The target is a response regulator receiver domain protein from Pseudomonadota.

Target sequence: MPLTILIVEDSEAKLSSIQALLEREITDVSIRTACSVRSAIDDLLEFTPDVIIADMSLPTYDIEVGERGGTPRPFGGIEVFETLERDDVVIPVIVVTSYPLITDGHESLGLKELSKRLASDFPETFEGTVYFDSAYSDWETEISQLMNKVRKKFHGT

Starting binder sequence: SKAEELEEELKELFDEAENDPDYTAEEFVEELREILEKYLSDELVEELIEMTEKQLSRENKEVNFGFMMSDGDGPGSADFRVRLRN

The predicted pose of the binder on its target:
Amino acid sequence: MPLTILIVEDSEAKLSSIQALLEREITDVSIRTACSVRSAIDDLLEFTPDVIIADMSLPTYDIEVGERGGTPRPFGGIEVFETLERDDVVIPVIVVTSYPLITDGHESLGLKELSKRLASDFPETFEGTVYFDSAYSDWETEISQLMNKVRKKFHGT
Amino acid sequence: SKAEELEEELKELFDEAENDPDYTAEEFVEELREILEKYLSDELVEELIEMTEKQLSRENKEVNFGFMMSDGDGPGSADFRVRLRN
């Protein structure tokens, strides 16, 4: 039976890179994608993946031609965690972000504090945070390591 | 805003480093630290500096620095990239 993954990412280039890694490293994988918080939640209503890989900064809705208001929110990905918690669903979530610094004008948040808060607030689902720097392959190694941990849980191996 | 000021200072640093083939990694880290210290806690500055030093330890010495911000005009991002030769 294939490992099922939902990738929530609004950047097409980043999404393609992550998908290529997973398909290269996992022999039997089924990948679904979502470009917004709303489409990710709608997909979760229909399908229960084995693991979610989600960006933190996501738009609420898919961006359509001529529409305003699909701009990524700095912490839009929190709604994915909140939805799982609300529904009592335990799915491992790996956070992948290109932004090592997020600020709202009052508070500034780095990757270490982001990870600490996610681990504290969502201990059953948060698996780790990966910094995506397309100039280097470090994110590939980090995603692969977290995926190996998740796959052991899925297969009991 | 403080976020806009940070963005402007980072742009100046990255532009300066891009236009100076003799700009060293050591100079870049020091200037970056001085900018970040104006806006961020010491702990966050050190975290970002460590990330930058790791990028600069690689052969291609490419620094990517991005931040996501939210202000009165809604969310936005600033992304900077430079490759140092020294």
């Amino acid at each position: 039976m294939p490992l099922t993954i939902l990738i929530v990412e609004d950047s097409e280039a980043k999404l393609s890179s992550i998908q290529a890694l997973l398909e290269r490293e996992i022999t039997d994988v089924s990948i679904r994608t979502a470009c917004s918080v709303r489409s990710a939640i709608d997909d979760l209503l229909e399908f229960t993946p084995d693991v979610i890989i989600a960006d933190m900064s996501l738009p609420t809705y898919d961006i359509e031609v001529g529409e305003r208001g699909g701009t990524p929110r700095p912490f839009g990905g929190i709604e994915v965690f909140e939805t799982l918690e609300r529904d009592d669903v335990v799915i491992p979530v790996i956070v992948v972000t290109s932004y090592p610094l997020i600020t709202d004008g009052h508070e500034s948040l780095g990757l270490k504090e982001l990870s600490k808060r996610l681990a504290s607030d969502f201990p059953e689902t948060f698996e780790g945070t990966v910094y995506f720097d397309s100039a280097y392959s470090d994110w590939e190694t980090e995603i692969s390591q977290l995926m190996n941990k998740v796959r052991k849980k899925f297969h009991g191996t | 805003s403080k976020a806009e000021e940070l963005e402007e200072e980072l742009k100046e640093l990255f532009d300066e480093a891009e236009n100076d083939p003799d700009y060293t990694a050591e100079e870049f880290v020091e200037e970056l630290r001085e900018i970040l210290e104006k806006y961020l806690s010491d702990e966050l500055v050190e975290e970002l500096i460590e990330m930058t030093e790791k990028q600069l330890s690689r052969e291609n010495k490419e620094v990517n620095f991005g931040f996501m911000m939210s202000d009165g005009d809604g969310p936005g991002s600033a992304d900077f990239r430079v490759r140092l030769r020294n």

None of these binders has been made or tested, and every structure and effect on binding is a prediction.

## Candidate 1

What happens on swapping the binder's leucine 6 to phenylalanine and leucine 48 to valine? The pair is predicted to be strongly deleterious. In helix 1, Phe6 rests against target Leu101, which leucine only grazed, but in helix 3, Val48 loses leucine's contact with target Pro100. That lost hydrophobic contact may be the cost, though neither swap is tried alone. The starting sequence remains the working design.

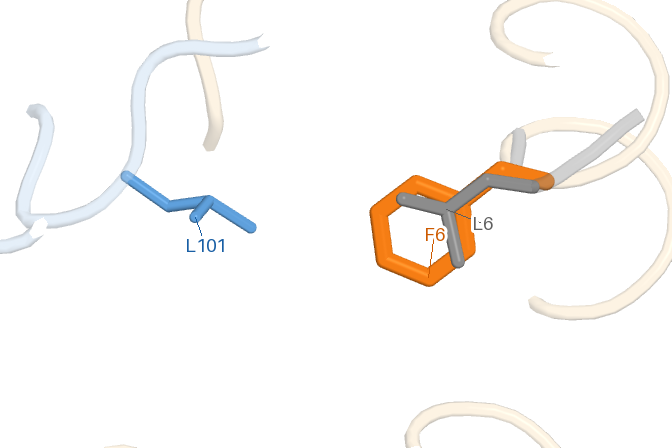
Leucine 6 to phenylalanine beside target Leu101, with the old side chain in gray, the new one in orange and the target in blue. These views use one predicted model apiece and draw its polar contacts as dashes; some don't hold up in repeat predictions, and the text doesn't count them.

## Candidate 2

How does leucine 6 to methionine fare? This swap is predicted to be neutral and is not kept. Like leucine, methionine only brushes target Leu101, so one nonpolar side chain seems to stand in for another. Elsewhere, binder Asp79 gains contact with target Tyr99.

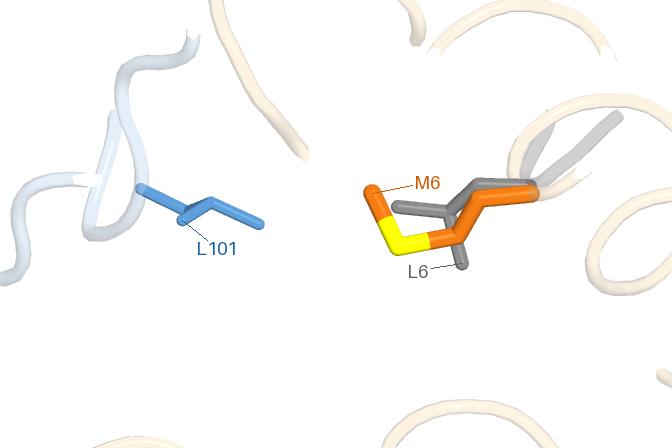
Leucine 6 to methionine, with target Leu101.

## Candidate 3

What does asparagine 64 to aspartate do in strand 1? It is predicted to be deleterious. Asn64 lies against target Asp133 and hydrogen-bonds to it, whereas aspartate brings a negative charge close to that negative side chain. Repulsion in place of a hydrogen bond probably outweighs a new bond from binder Arg81 to target Ser134. Asn64 stays.

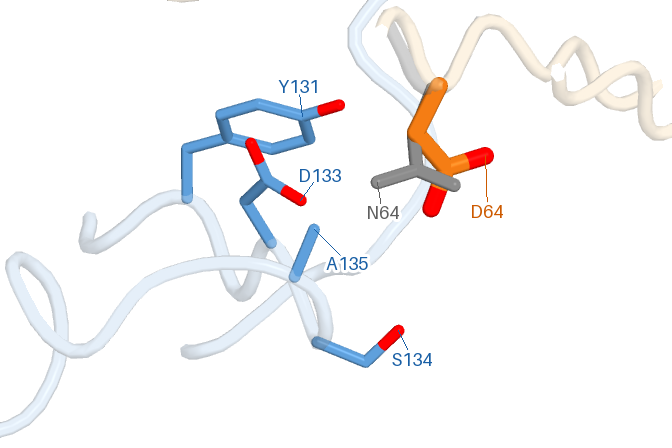
Asparagine 64 to aspartate, with target Tyr131, Asp133, Ser134 and Ala135.

## Candidate 4

What about glutamate 62 to isoleucine, on the same strand? The swap is predicted to be beneficial, and it joins the working design. Both residues touch target Ala135 and make a backbone hydrogen bond to target Tyr136, so the local contacts do not explain the gain. Isoleucine's preference for strands may help, as may the hydrogen bond and packing that binder Asp79 gains with target Tyr99.

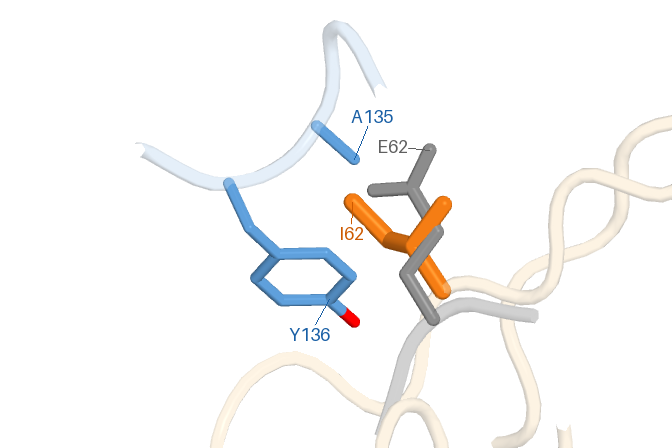
Glutamate 62 to isoleucine, with target Ala135 and Tyr136.

## Candidate 5

How does helix 3 respond to glutamate 47 to aspartate with methionine 51 to alanine? Together they are predicted to be strongly deleterious, and both are dropped. Asp47 forms a salt bridge with target Lys112 but gives up glutamate's hydrogen bonding to the backbone of target Leu111 and Lys112. Ala51 loses methionine's contacts with target Pro100, Leu111 and Tyr131. Binder Lys2 and Asp79 also lose contacts. Both shorter side chains probably lack the necessary reach, but their effects cannot be separated.

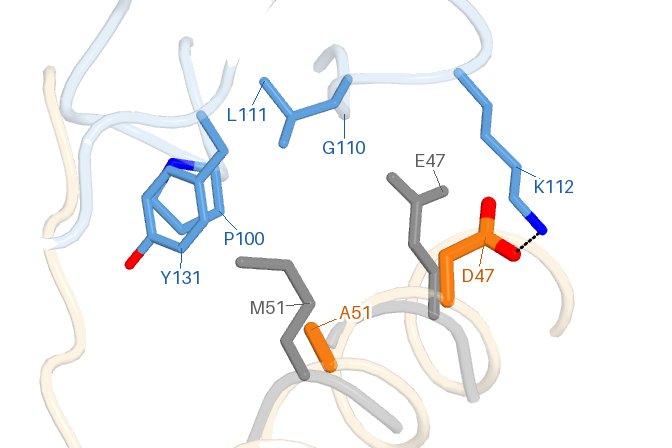
Glutamate 47 to aspartate and methionine 51 to alanine, with target Pro100, Leu111, Lys112 and Tyr131.

## Candidate 6

What follows from lysine 2 to alanine plus glutamine 55 to leucine? This candidate is predicted to be deleterious and is set aside. In helix 1, Ala2 still meets target Gly105. In helix 3, Leu55 stays against target Tyr136 but loses the backbone hydrogen bond to it and the hydrogen bond to target Asp133. The salt bridge from binder Lys54 to target Asp138 also disappears. These polar losses are a plausible cause, although Ala2 may contribute.

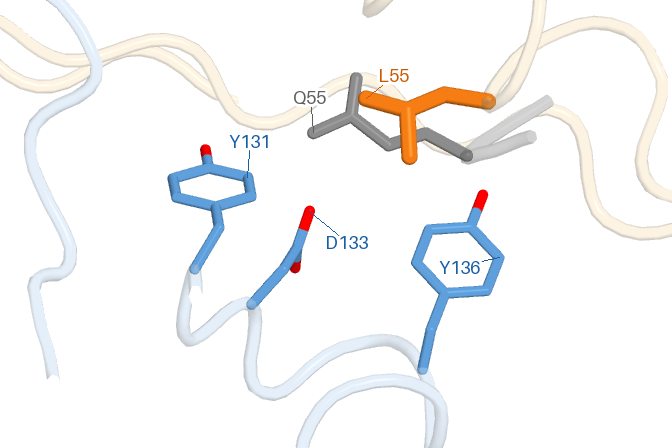
Glutamine 55 to leucine, with target Tyr131, Asp133 and Tyr136.

## Candidate 7

What is the effect of asparagine 64 to arginine? It is predicted to be deleterious, so asparagine remains. A positive charge might seem to suit target Asp133, but the long arginine instead hydrogen-bonds to target Tyr131 and the backbone of target Ser98. Binder Gln55 also loses its bond to Asp133, and binder Ile62 its contact with target Ala135, among other shifts. Taken with the aspartate result, this suggests that a compact, neutral amide fits here.

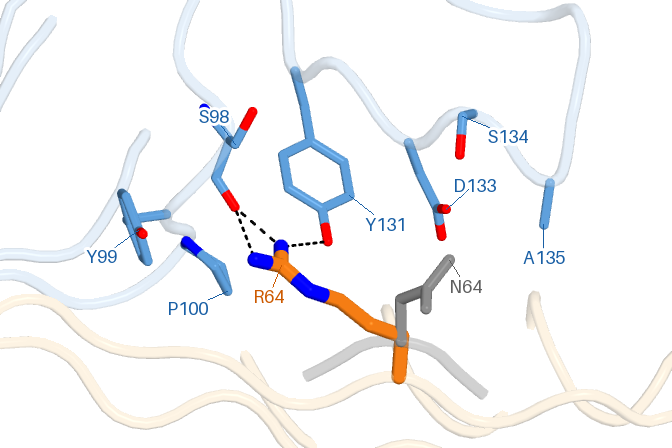
Asparagine 64 to arginine, with target residues including Ser98, Tyr131 and Asp133.

## Candidate 8

How do phenylalanine 67 to valine and aspartate 79 to tyrosine fare together? The combination is predicted to be neutral and is not carried forward. In strand 1, Val67 keeps contact with target Leu101 but no longer reaches target Thr103. In strand 2, Tyr79 gives up the hydrogen bond and packing with target Tyr99, and only skims target Ser98 and Ser134. The lost contacts seem dispensable, unless the swaps offset each other.

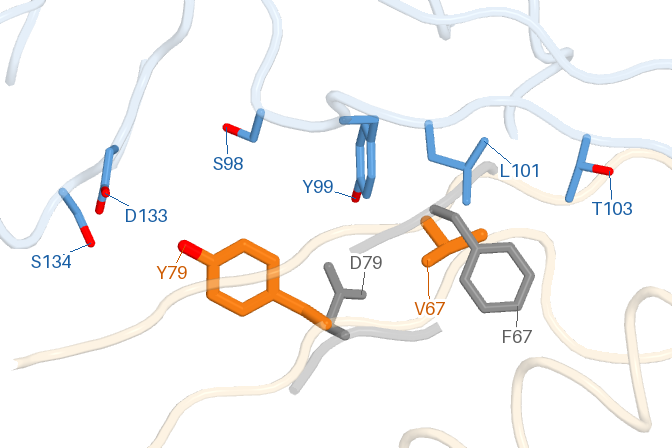
Phenylalanine 67 to valine and aspartate 79 to tyrosine, with target Ser98, Tyr99, Leu101, Thr103 and Ser134.

## Candidate 9

What does leucine 44 to serine do in helix 3? The swap is predicted to be strongly deleterious and is discarded. Leu44 sits against target Ser108. With serine, the binder cannot be placed reliably on the target, so there are no new contacts to interpret. A small polar residue may remove hydrophobic bulk that supports the interface or the binder's own fold.

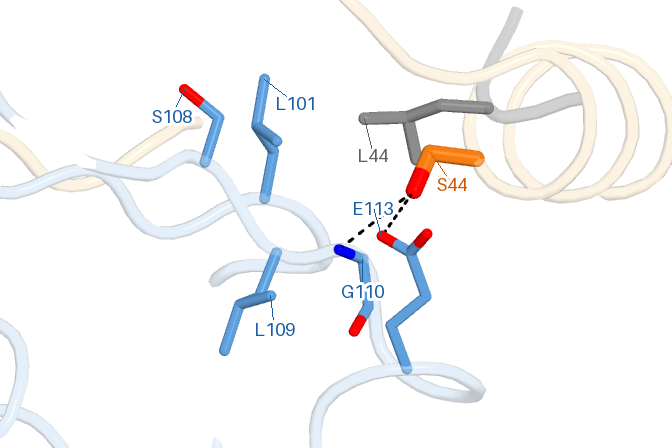
Leucine 44 to serine, with target residues including Leu101, Ser108 and Leu109.

## Candidate 10

What comes of isoleucine 62 to leucine with methionine 68 to valine, both in strand 1? The pair is predicted to be deleterious, leaving the working design unchanged. Leu62 keeps isoleucine's contacts. Val68 retains backbone pairing with target Leu101 and Thr103 and still meets target Pro74 and Tyr99, but trades target Ile102 for Ser57. Binder Ser77 loses a hydrogen bond to target Tyr99, and binder Lys2 leaves target Gly105. Valine's shorter reach or leucine's weaker strand preference could be responsible.

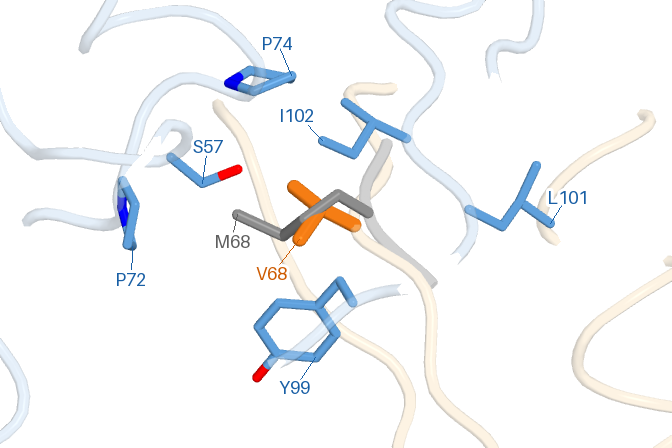
Methionine 68 to valine, with target Ser57, Pro74, Tyr99, Leu101 and Ile102.

## Candidate 11

What happens with glutamine 55 to lysine and phenylalanine 67 to methionine? This candidate is predicted to be beneficial, and both swaps enter the working design. Lys55 replaces the hydrogen bond to target Asp133 with a salt bridge, keeps the contacts with target Tyr136, and adds packing and a hydrogen bond with target Tyr131. Met67 holds target Leu101 but loses target Thr103, while binder Phe65 gains contact with Leu101. Lysine's long chain and positive tip plausibly suit an aspartate flanked by tyrosines, though the gain cannot be assigned to either swap alone.

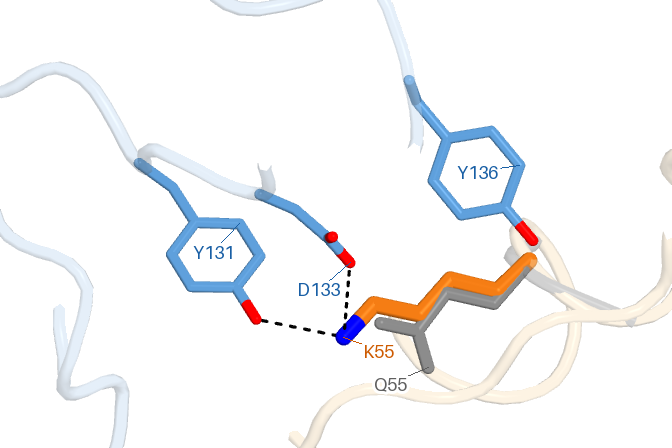
Glutamine 55 to lysine, with target Tyr131, Asp133 and Tyr136.

## Candidate 12

How does strand 2 take glycine 76 to leucine? The change is predicted to be neutral, and glycine stays. Despite its size, leucine makes only the same glancing contact with target Thr71, so the added bulk apparently finds little to hold. Neighboring binder Pro75 picks up contact with target Pro72.

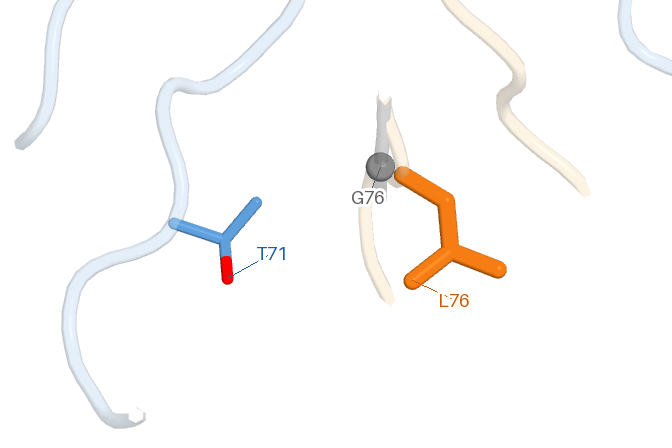
Glycine 76 to leucine, with target Thr71.

## Candidate 13

What about asparagine 60 to glycine, in the loop before strand 1? It is predicted to be neutral and is not adopted. Asn60 leans on target Tyr136 and hydrogen-bonds to it, while glycine scarcely reaches it. Binder Pro75 also loses contact with target Thr71. The contacts do not explain why these losses are tolerated, though a loop hydrogen bond that competes with water may be worth little.

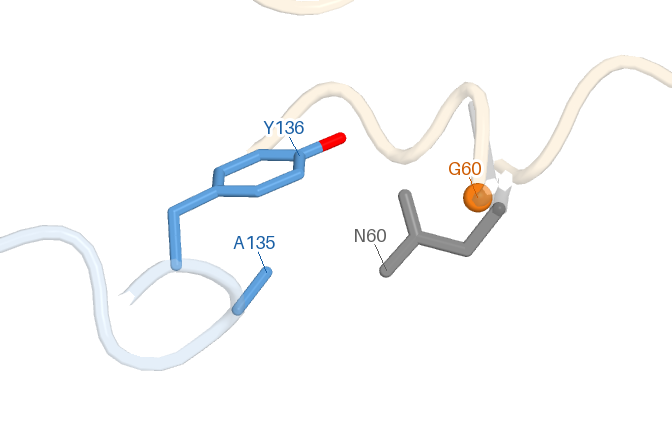
Asparagine 60 to glycine, with target Ala135 and Tyr136.

## Candidate 14

What does alanine 3 to glycine do in helix 1? The predicted effect is neutral, so alanine remains. Ala3 lightly touches target Thr103, Asp104 and Gly105, and glycine makes no lasting contact, which suggests there is little to lose. Elsewhere, binder Met69 comes to rest against target Thr103.

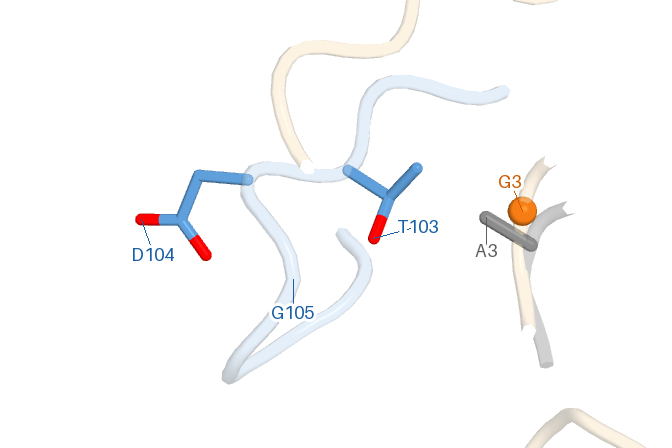
Alanine 3 to glycine, with target Thr103, Asp104 and Gly105.

## Candidate 15

How does glycine 66 to tyrosine fare in strand 1? It is predicted to be strongly deleterious, and glycine is retained. Gly66 just skirts the target from Ser98 to Leu101. Tyrosine presses against target Ser98 and Tyr99, while binder Asn60 loses its hydrogen bond to target Tyr136. That bond seems dispensable in candidate 13, so a likelier cause is that the large ring disturbs the strand's close approach to the target.

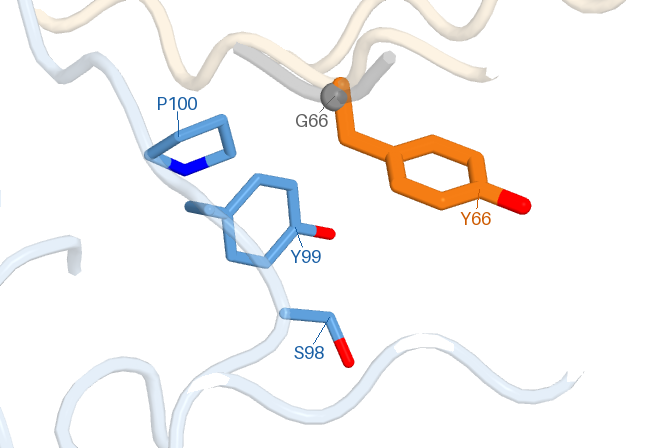
Glycine 66 to tyrosine, with target Ser98, Tyr99 and Pro100.

## Candidate 16

What follows from lysine 61 to arginine, in the loop before strand 1? This swap is predicted to be neutral and is not kept. Both residues are positive and only graze target Tyr136, which probably explains the similar result. Binder Pro75 loses contact with target Thr71 at no evident cost.

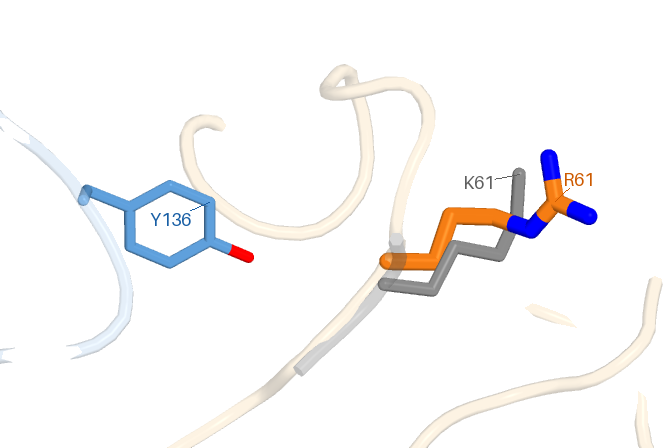
Lysine 61 to arginine, with target Tyr136.

## What the predictions favor

The best design is candidate 11, which carries glutamine 55 to lysine, glutamate 62 to isoleucine and phenylalanine 67 to methionine. Together these swaps are predicted to be strongly beneficial relative to the start, and the interface is modelled with confidence.

Final binder sequence: SKAEELEEELKELFDEAENDPDYTAEEFVEELREILEKYLSDELVEELIEMTEKKLSRENKIVNFGMMMSDGDGPGSADFRVRLRN

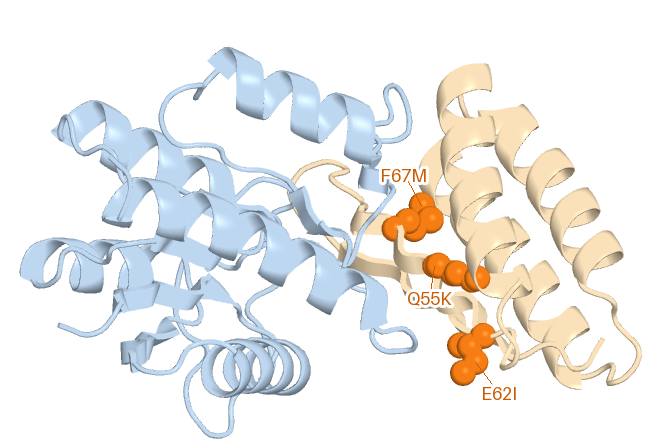
The final complex, with the target in pale blue, the binder in pale orange and the side chains that differ from the start as orange spheres.

The predictions favor a binder that engages this target mainly through helix 3 and strand 1. On the helix, they favor sizable hydrophobic residues: Leu44 against target Ser108, Leu48 against target Pro100, and Met51 against target Pro100, Leu111 and Tyr131. Long charged side chains complete that face, with Glu47 reaching the backbone of target Leu111 and Lys112, Lys55 pairing with target Asp133, and Lys54 and nearby Arg58 with target Asp138.

On the strand, the predictions favor branched, nonpolar isoleucine at 62, neutral asparagine at 64 beside target Asp133, and glycine at 66. Binder Phe65 and Met67 cover target Leu101, and position 67 appears to accept several hydrophobic residues. Binder Met68 pairs its backbone with target Leu101 and Thr103 while its long side chain reaches target Pro74, Tyr99 and Ile102.

The changes to avoid are serine at 44, aspartate or arginine at 64 and a bulky ring at 66. Paired swaps also caution against shortening 47, 48, 51 or 68, or making 55 nonpolar. The swaps tried alone at binder positions 3, 6, 60, 61 and 76 make little predicted difference.